Tuning a nanobody against a Brevundimonas RelE/ParE toxin

The surface this binder covers is a patch of helix and loop, where alanines, prolines and aromatic rings lie beside asparagines and acidic side chains. It belongs to a type II toxin-antitoxin system RelE/ParE family toxin from an unclassified Brevundimonas. All structures and outcomes here are model predictions, and experiments might tell a different story.

The target sequence, possibly one domain of the protein: MEIASIRHKALRQFAETGRSKGLPAALVGRLTNILAYIDAIATEDELLFPPNFGAHRLTGDRAGVWSLVLTRNWRLTFRVTPDLEIEDMDLEDYH

The starting nanobody (VHH): QVQLQESGGGLVQPGGSLRLSCAASGTIASMKLVGWYRQAPGKERELVASILSNDYIFYAESVEGRFTISRDNVKNTLYLQMNSLKPEDTAMYYCRDHKSGSWGQGTQVTVSS

A model of the two together, with the target as the first chain:
Amino acid sequence: MEIASIRHKALRQFAETGRSKGLPAALVGRLTNILAYIDAIATEDELLFPPNFGAHRLTGDRAGVWSLVLTRNWRLTFRVTPDLEIEDMDLEDYH
Amino acid sequence: QVQLQESGGGLVQPGGSLRLSCAASGTIASMKLVGWYRQAPGKERELVASILSNDYIFYAESVEGRFTISRDNVKNTLYLQMNSLKPEDTAMYYCRDHKSGSWGQGTQVTVSS
């Protein structure tokens, strides 16, 4: 699936260039694998395949937003459009 | 067109082992995500295992610890080592590049006493 937009500035730089400046060092390896997987898959349901992603849709005011577990305190969030593009990708700190 | 040729299926007893092979007409090392799927009679195809171009591996929960996916870039071949086989592993097995959408012919695995 194509990543159409990324809200988080340092994550956008990482996805576009591979440079990890401004990202927590503990997230870089996991982000590398998750972003590579997202790029390679063709369907939304494939987000659920890796059990260690903890992938789920949020509810309430954030209904339709996907959340993936990076660490205990960090999440990768995004929307999937009807055209199977990733939008509004962000890093969220749950401290 | 990418052509995929599966082999190594057969009839095996519960607890037995098989090794599946997938020969690709394209360079397998350049495929971003390549993997094994299976389809049992009357069921939808399901993903079994896949491997990224950086060698990171994903397994379905039902096969983790029993199956091992690997890639040989010299032989241009994807493998699935299947150990501790169970009757519920009975299916037609396919290899596929996720981006190309190409399917092989499949190889039948039957686990029966």

Numbering runs sequentially along each chain and follows no antibody scheme. Every substitution is in the binder, and each candidate is built on and compared with the working design, the best one so far.

At the outset, the binder's CDR1 loop meets the target's Tyr37, Asp39 and Ala40. CDR2 reaches the target's Asn33, Ala36, Tyr37, Pro50, Asn52 and Phe53, CDR3 its Glu46, and the framework its Phe49.

Q: What does H98S do in CDR3?

A: The modelled interface improves greatly, and this becomes the working design. The binder's His98 hydrogen-bonds to the target's Glu46, and serine does the same, so the contacts alone do not explain the gain. Perhaps a small hydroxyl supplies the bond with less crowding than a ring.

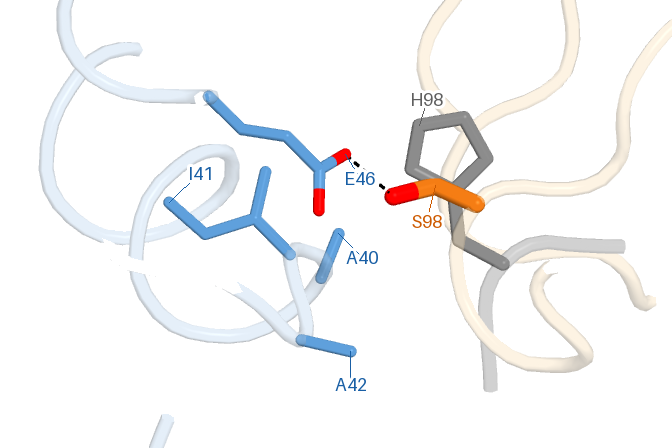
H98S beside the target's Ala40, Ala42 and Glu46, with the old side chain gray, the new one orange and target residues blue. In every panel, a dashed line is a polar contact in that particular model; only those that persist from model to model count as bonds in the text.

Q: What follows from F58I in CDR2 together with G101Q in CDR3?

A: The predicted effect is positive, and both are carried forward. Ile58 keeps phenylalanine's hydrophobic contacts with the target's Tyr37 and Pro50 but gives up Phe53. Gln101 reaches the target's Ala42, where glycine had no steady partner. The binder's Leu52 also gains the target's Tyr37, and its Glu61 the target's Pro51. Broader packing may be the reason, though the credit cannot be divided.

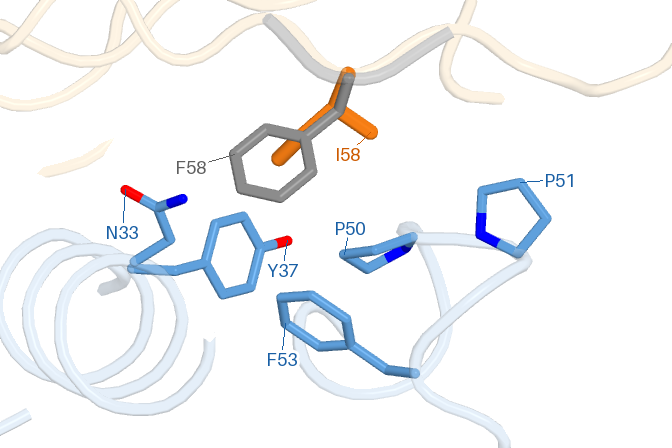
F58I among the target's Tyr37, Pro50 and Phe53.

Q: How does N54S in CDR2 fare?

A: The modelled interaction is essentially unchanged, and the working design stays. The binder's Asn54 began with a hydrogen bond to the target's Asn33, but by now only grazes Asn33 and Ala36. Serine makes no steady contact, so there seems little to lose.

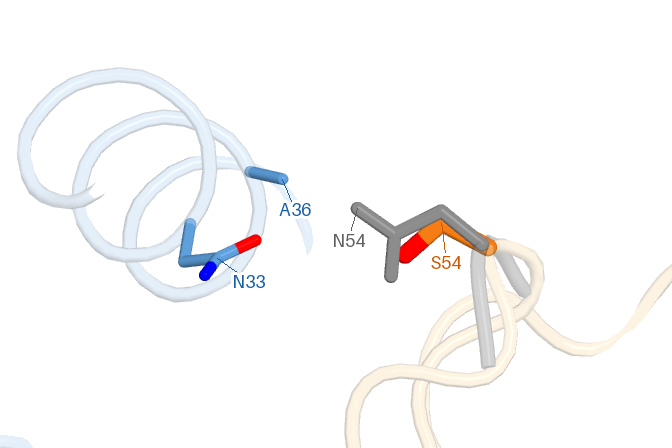
N54S near the target's Asn33 and Ala36.

Q: Suppose tyrosines enter CDR1 and CDR2, as K32Y and N54Y?

A: The pair is predicted to destabilize the complex severely, with no reliable pose. The binder's Lys32 forms a salt bridge with the target's Asp39 and rests against Ala40. Tyrosine cannot supply that charge, and a ring at 54 adds bulk at the rim. Either could be responsible.

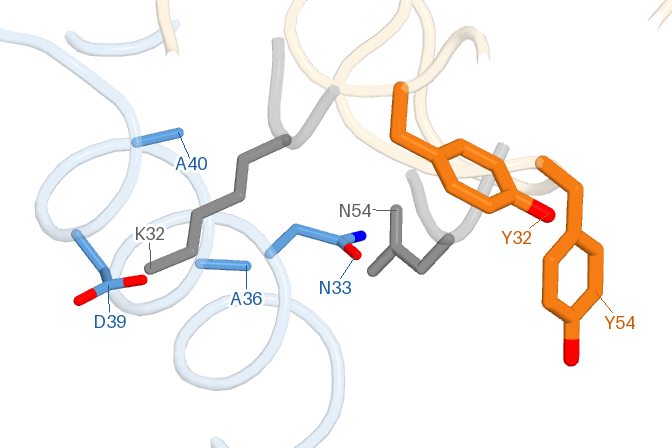
K32Y and N54Y laid onto the earlier pose, near the target's Asn33, Ala36, Asp39 and Ala40.

Q: And K32R combined with R96N and S98W in CDR3?

A: The modelled interface deteriorates sharply, and the binder shifts. Arg32 pairs with the target's Glu46 in place of Asp39, while Asn96 loses the salt bridge that the working design's Arg96 makes to Glu46. Trp98 trades serine's hydrogen bond for packing on the target's Asp45, Glu46 and Phe49, and CDR2 contacts rearrange. The new packing apparently cannot repay the disruption.

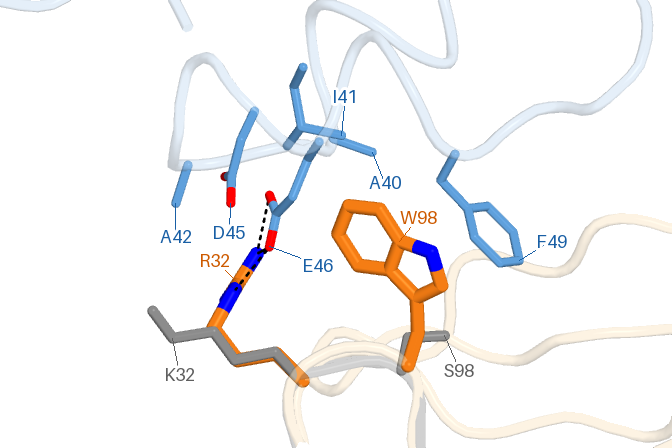
S98W and K32R near the target's Asp45, Glu46 and Phe49, with the old binder laid onto the new pose.

Q: What comes of L33Y in CDR1 with Y59F in CDR2?

A: This candidate is predicted to weaken binding greatly. Tyr33 lies against the target's Tyr37 and Ala40, as leucine does, and position 59 only brushes the target's Pro51 either way. The binder's Tyr56 gains the target's Phe53, but its Lys32, Ser98 and Gln101 lose their contacts with Ala40, Glu46 and Ala42 respectively. The larger ring at 33 may push its neighbours away, though it is not tested alone.

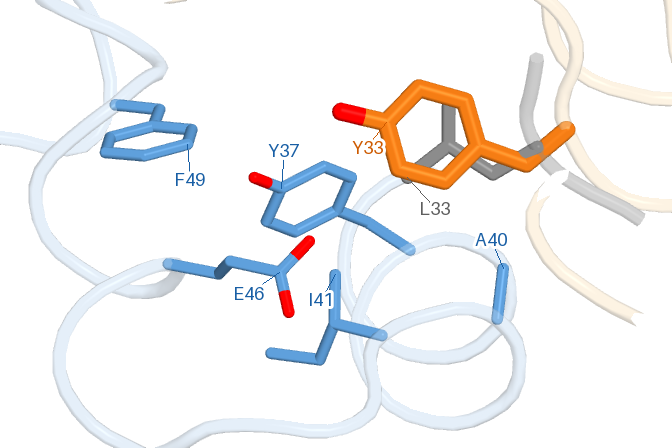
L33Y beside the target's Tyr37 and Ala40.

Q: How about L52V and I58Y in CDR2, plus K99P in CDR3?

A: The modelled interaction gets weaker. Val52 keeps leucine's contacts with the target's Ala36 and Tyr37, and position 99 stays marginal. Tyr58 leaves the target's Tyr37 to lie along Pro50, Pro51 and Asn52, and the binder's Glu61 loses Pro51. Isoleucine may fit this hydrophobic spot better, although the shorter valine or rigid proline could also cost something.

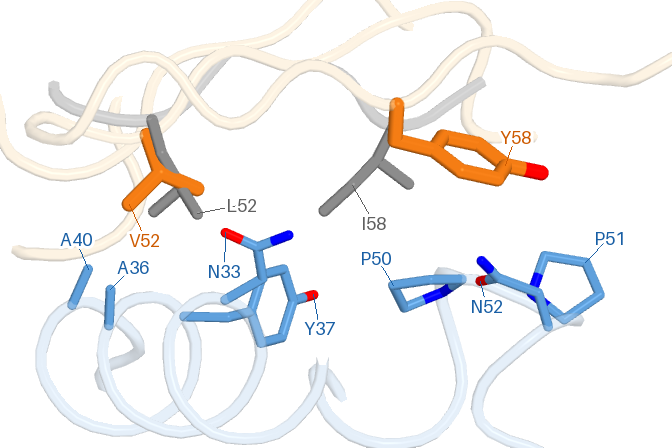
I58Y and L52V near the target's Ala36, Tyr37, Pro50, Pro51 and Asn52.

Q: What happens with the CDR3 neighbours S98F and K99S?

A: The predicted effect is negative. Ser99 gains a hydrogen bond to the backbone of the target's Ala40, which lysine scarcely reaches. Phe98 presses against the target's Glu46 without serine's hydrogen bond. A nonpolar ring is a poor partner for a carboxylate, which may outweigh the new bond.

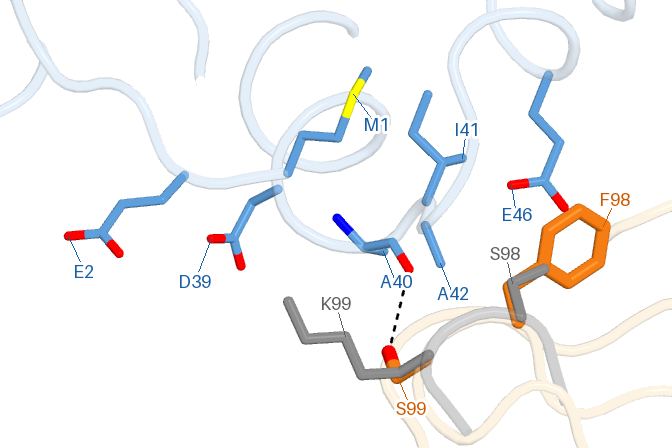
S98F and K99S near the target's Ala40, Ala42 and Glu46.

Q: Where do Y56A in CDR2 and R96L in CDR3 lead?

A: Together they are predicted to weaken binding drastically, and no dependable pose emerges. Alanine removes the ring that covers the target's Asn33, and leucine removes the charge paired with the target's Glu46. With both gone at once, their shares are unknown.

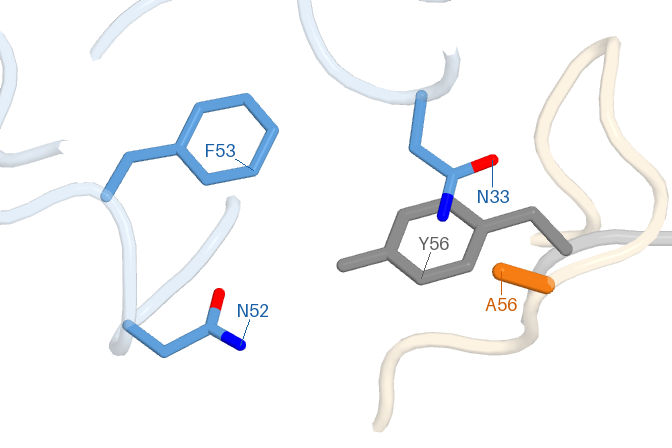
Y56A laid onto the earlier pose, near the target's Asn33, Asn52 and Phe53.

Q: What about K32H and L33Y in CDR1, with Y56T in CDR2?

A: The modelled interface deteriorates badly, leaving the binder's placement uncertain. Histidine is shorter than lysine and mostly neutral, so it is unlikely to keep the salt bridge to the target's Asp39. Tyrosine adds bulk by the target's Tyr37 and Ala40, and threonine offers its Asn33 less surface. Any of these may contribute.

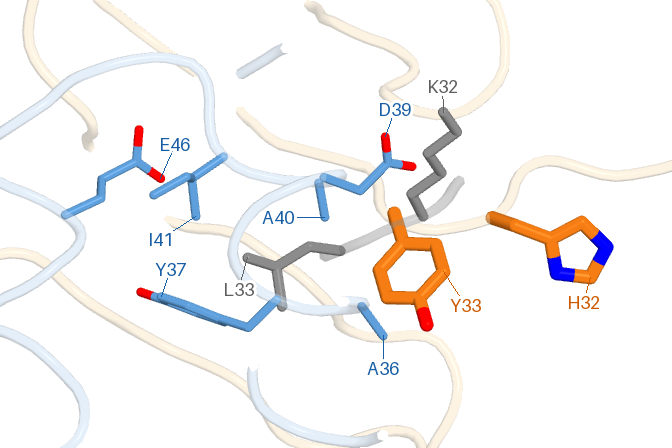
L33Y and K32H near the target's Tyr37, Asp39 and Ala40.

Q: What does Y56R do by itself?

A: It is predicted to destabilize the complex strongly. Where tyrosine rests on the target's Asn33, arginine only skims Thr32, Asn33 and Ala36. The pose shifts, and despite some new contacts, the binder's Leu52, Ile58 and Glu61 lose the target's Tyr37, Pro50 and Pro51 respectively. This suggests that Tyr56 helps seat the whole of CDR2.

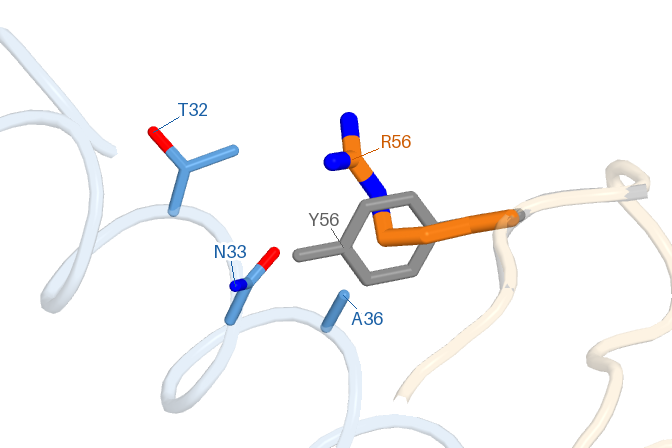
Y56R near the target's Thr32, Asn33 and Ala36, with the old binder laid onto the new pose.

Q: How does the binder respond to L33I, N54K and I58W?

A: The predicted effect is strongly negative, with no settled pose. The binder's Leu33 and Ile58 both touch the target's Tyr37. Earlier branching at 33 and a much larger ring at 58 could spoil that fit while remaining hydrophobic. The part played by lysine at the rim is unknown.

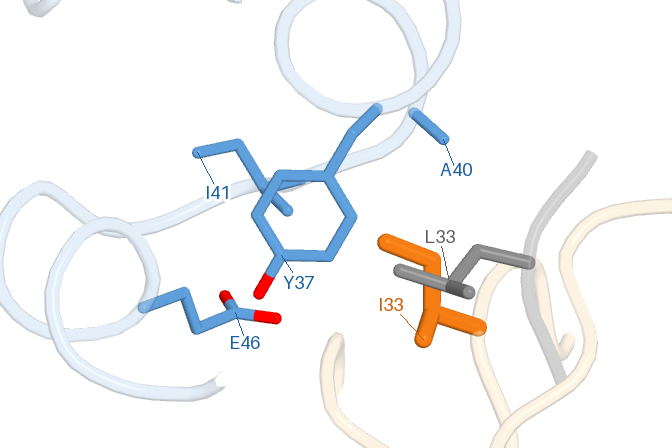
L33I beside the target's Tyr37 and Ala40.

Q: What of L33S, Y56F and R96M, one in each CDR?

A: The modelled interaction gets far weaker, and again no pose can be trusted. Serine strips hydrophobic surface from beside the target's Tyr37 and Ala40, and methionine cannot form a salt bridge with its Glu46. Phe56 lacks only tyrosine's hydroxyl, whose value cannot be read in this company.

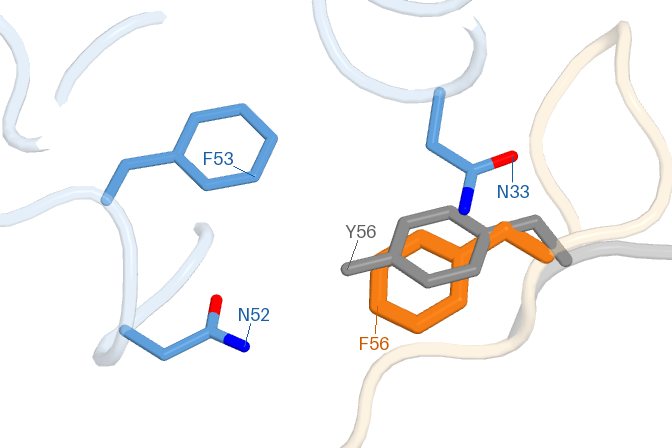
Y56F laid onto the earlier pose, near the target's Asn33, Asn52 and Phe53.

Q: What is the effect of S30K in CDR1?

A: The predicted effect is neutral, and the substitution is not kept. Neither serine nor lysine touches the target steadily, so the added charge seems to find no partner.

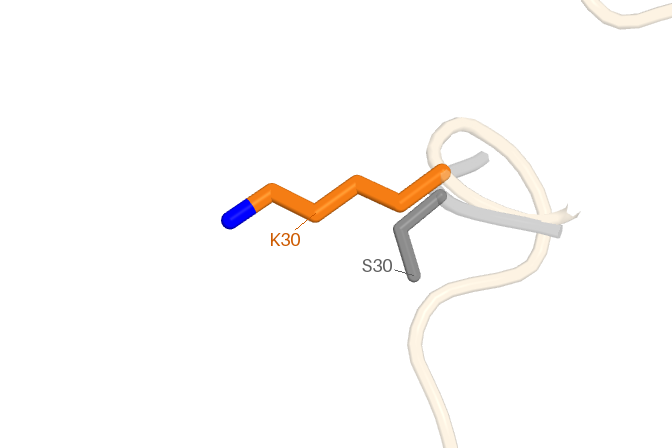
S30K, with no target residue close enough to be drawn.

Q: And S53K, N54S and I57K together in CDR2?

A: The trio is predicted to strengthen binding, and it joins the working design. None of the new side chains holds a steady target contact, so contacts do not explain this. Since N54S alone was neutral, the lysines may matter, perhaps through loop shape or longer-range attraction to acidic target residues. Neither lysine is tested separately.

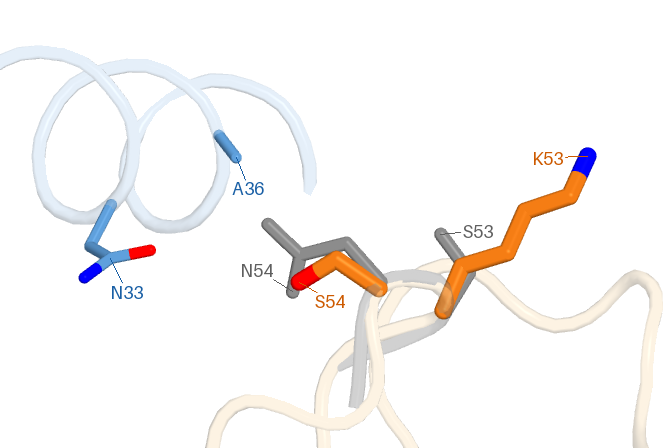
N54S and S53K near the target's Asn33 and Ala36.

Q: What does a lone Y56E bring?

A: The modelled interface deteriorates steeply. Glutamate still touches the target's Asn33, but the binder's Leu52 loses the target's Ala36. As with arginine, a flexible charged chain seems a poor replacement for a broad, neutral ring.

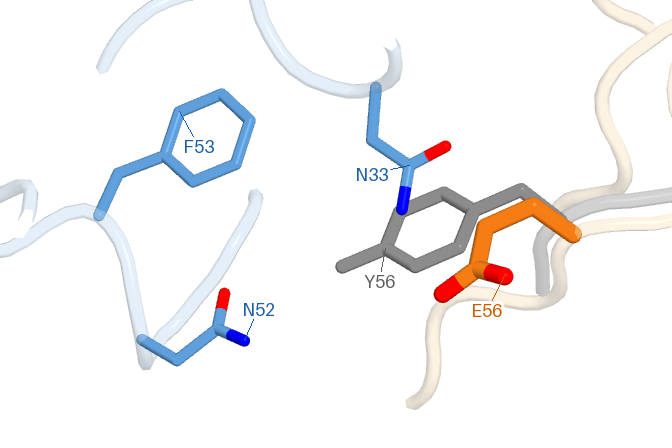
Y56E beside the target's Asn33, Asn52 and Phe53.

Q: How do L33F, Y56F and S98N play out?

A: They are predicted to destabilize the complex greatly, and no convincing pose is found. Phe33 brings a ring to leucine's place by the target's Tyr37 and Ala40, and Phe56 drops the hydroxyl. Asn98 enlarges a serine that now only grazes the target's Ala40, Ala42 and Glu46. Crowding is plausible, but no single cause is isolated.

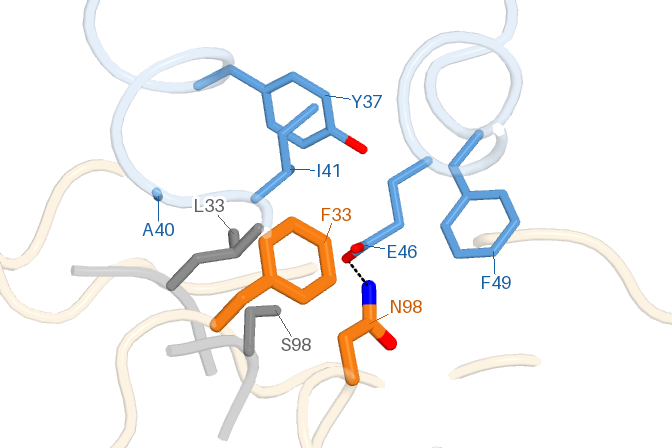
L33F and S98N near the target's Tyr37, Ala40 and Glu46.

Q: What does Q101V do in CDR3?

A: It is predicted to weaken binding. Valine loses glutamine's contact with the target's Ala42. The binder's Ser98 gains a backbone hydrogen bond to the target's Ala40, but its Arg96 loses the salt bridge to Glu46, and its framework Tyr37 leaves the target's Phe49. Glutamine's reach may help keep CDR3 in position.

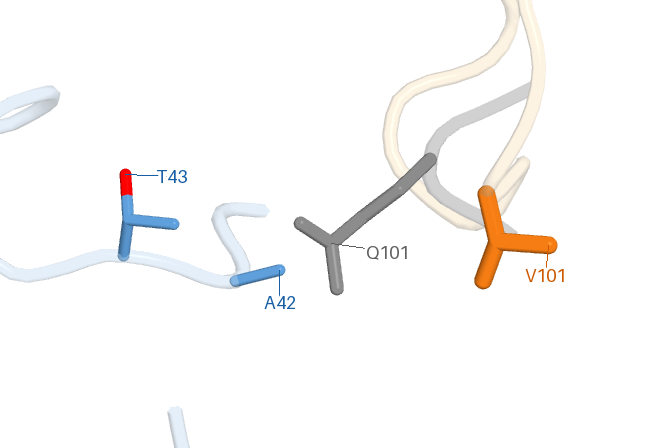
Q101V near the target's Ala42 and Thr43.

The best design overall carries H98S, F58I, G101Q, S53K, N54S and I57K. It is predicted to bind far better than the starting nanobody, with moderate confidence in the modelled interface.

Its sequence: QVQLQESGGGLVQPGGSLRLSCAASGTIASMKLVGWYRQAPGKERELVASILKSDYKIYAESVEGRFTISRDNVKNTLYLQMNSLKPEDTAMYYCRDSKSQSWGQGTQVTVSS

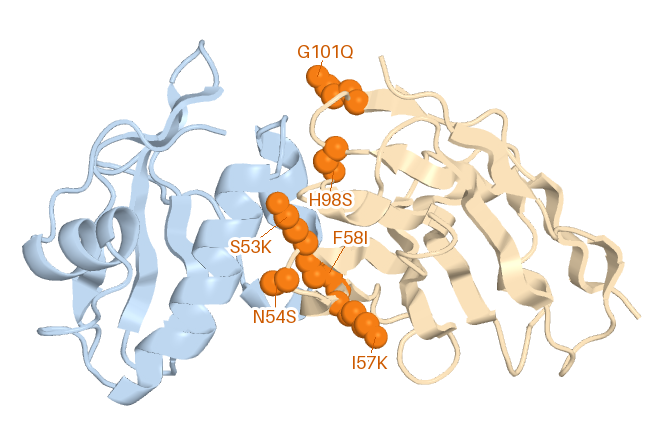
The whole final complex, with the target pale blue, the binder pale orange and side chains that differ from the start as orange spheres.

For this target, the predictions favor medium-sized aliphatic side chains around its Tyr37: the binder's Leu33, Leu52 and Ile58, which also cover the target's Ala40, Ala36 and Pro50 respectively. They favor positive partners for its acids, Lys32 for Asp39 and Arg96 for Glu46. Support for these choices comes from combined substitutions. The binder's framework completes the patch, with Tyr37 and Leu47 on the target's Phe49 and Glu61 on its Pro51.

Single substitutions give firmer guidance, favoring tyrosine at binder position 56 against the target's Asn33, a small serine at 98, and glutamine over valine at 101 to reach the target's Ala42. Positions 30 and 54 each tolerate the one change tested alone, and lysines at 53 and 57 are favored as part of a group. The predictions argue against either charge at 56 and, less certainly, against large rings at 33, 58 or 98 and the loss of either salt bridge.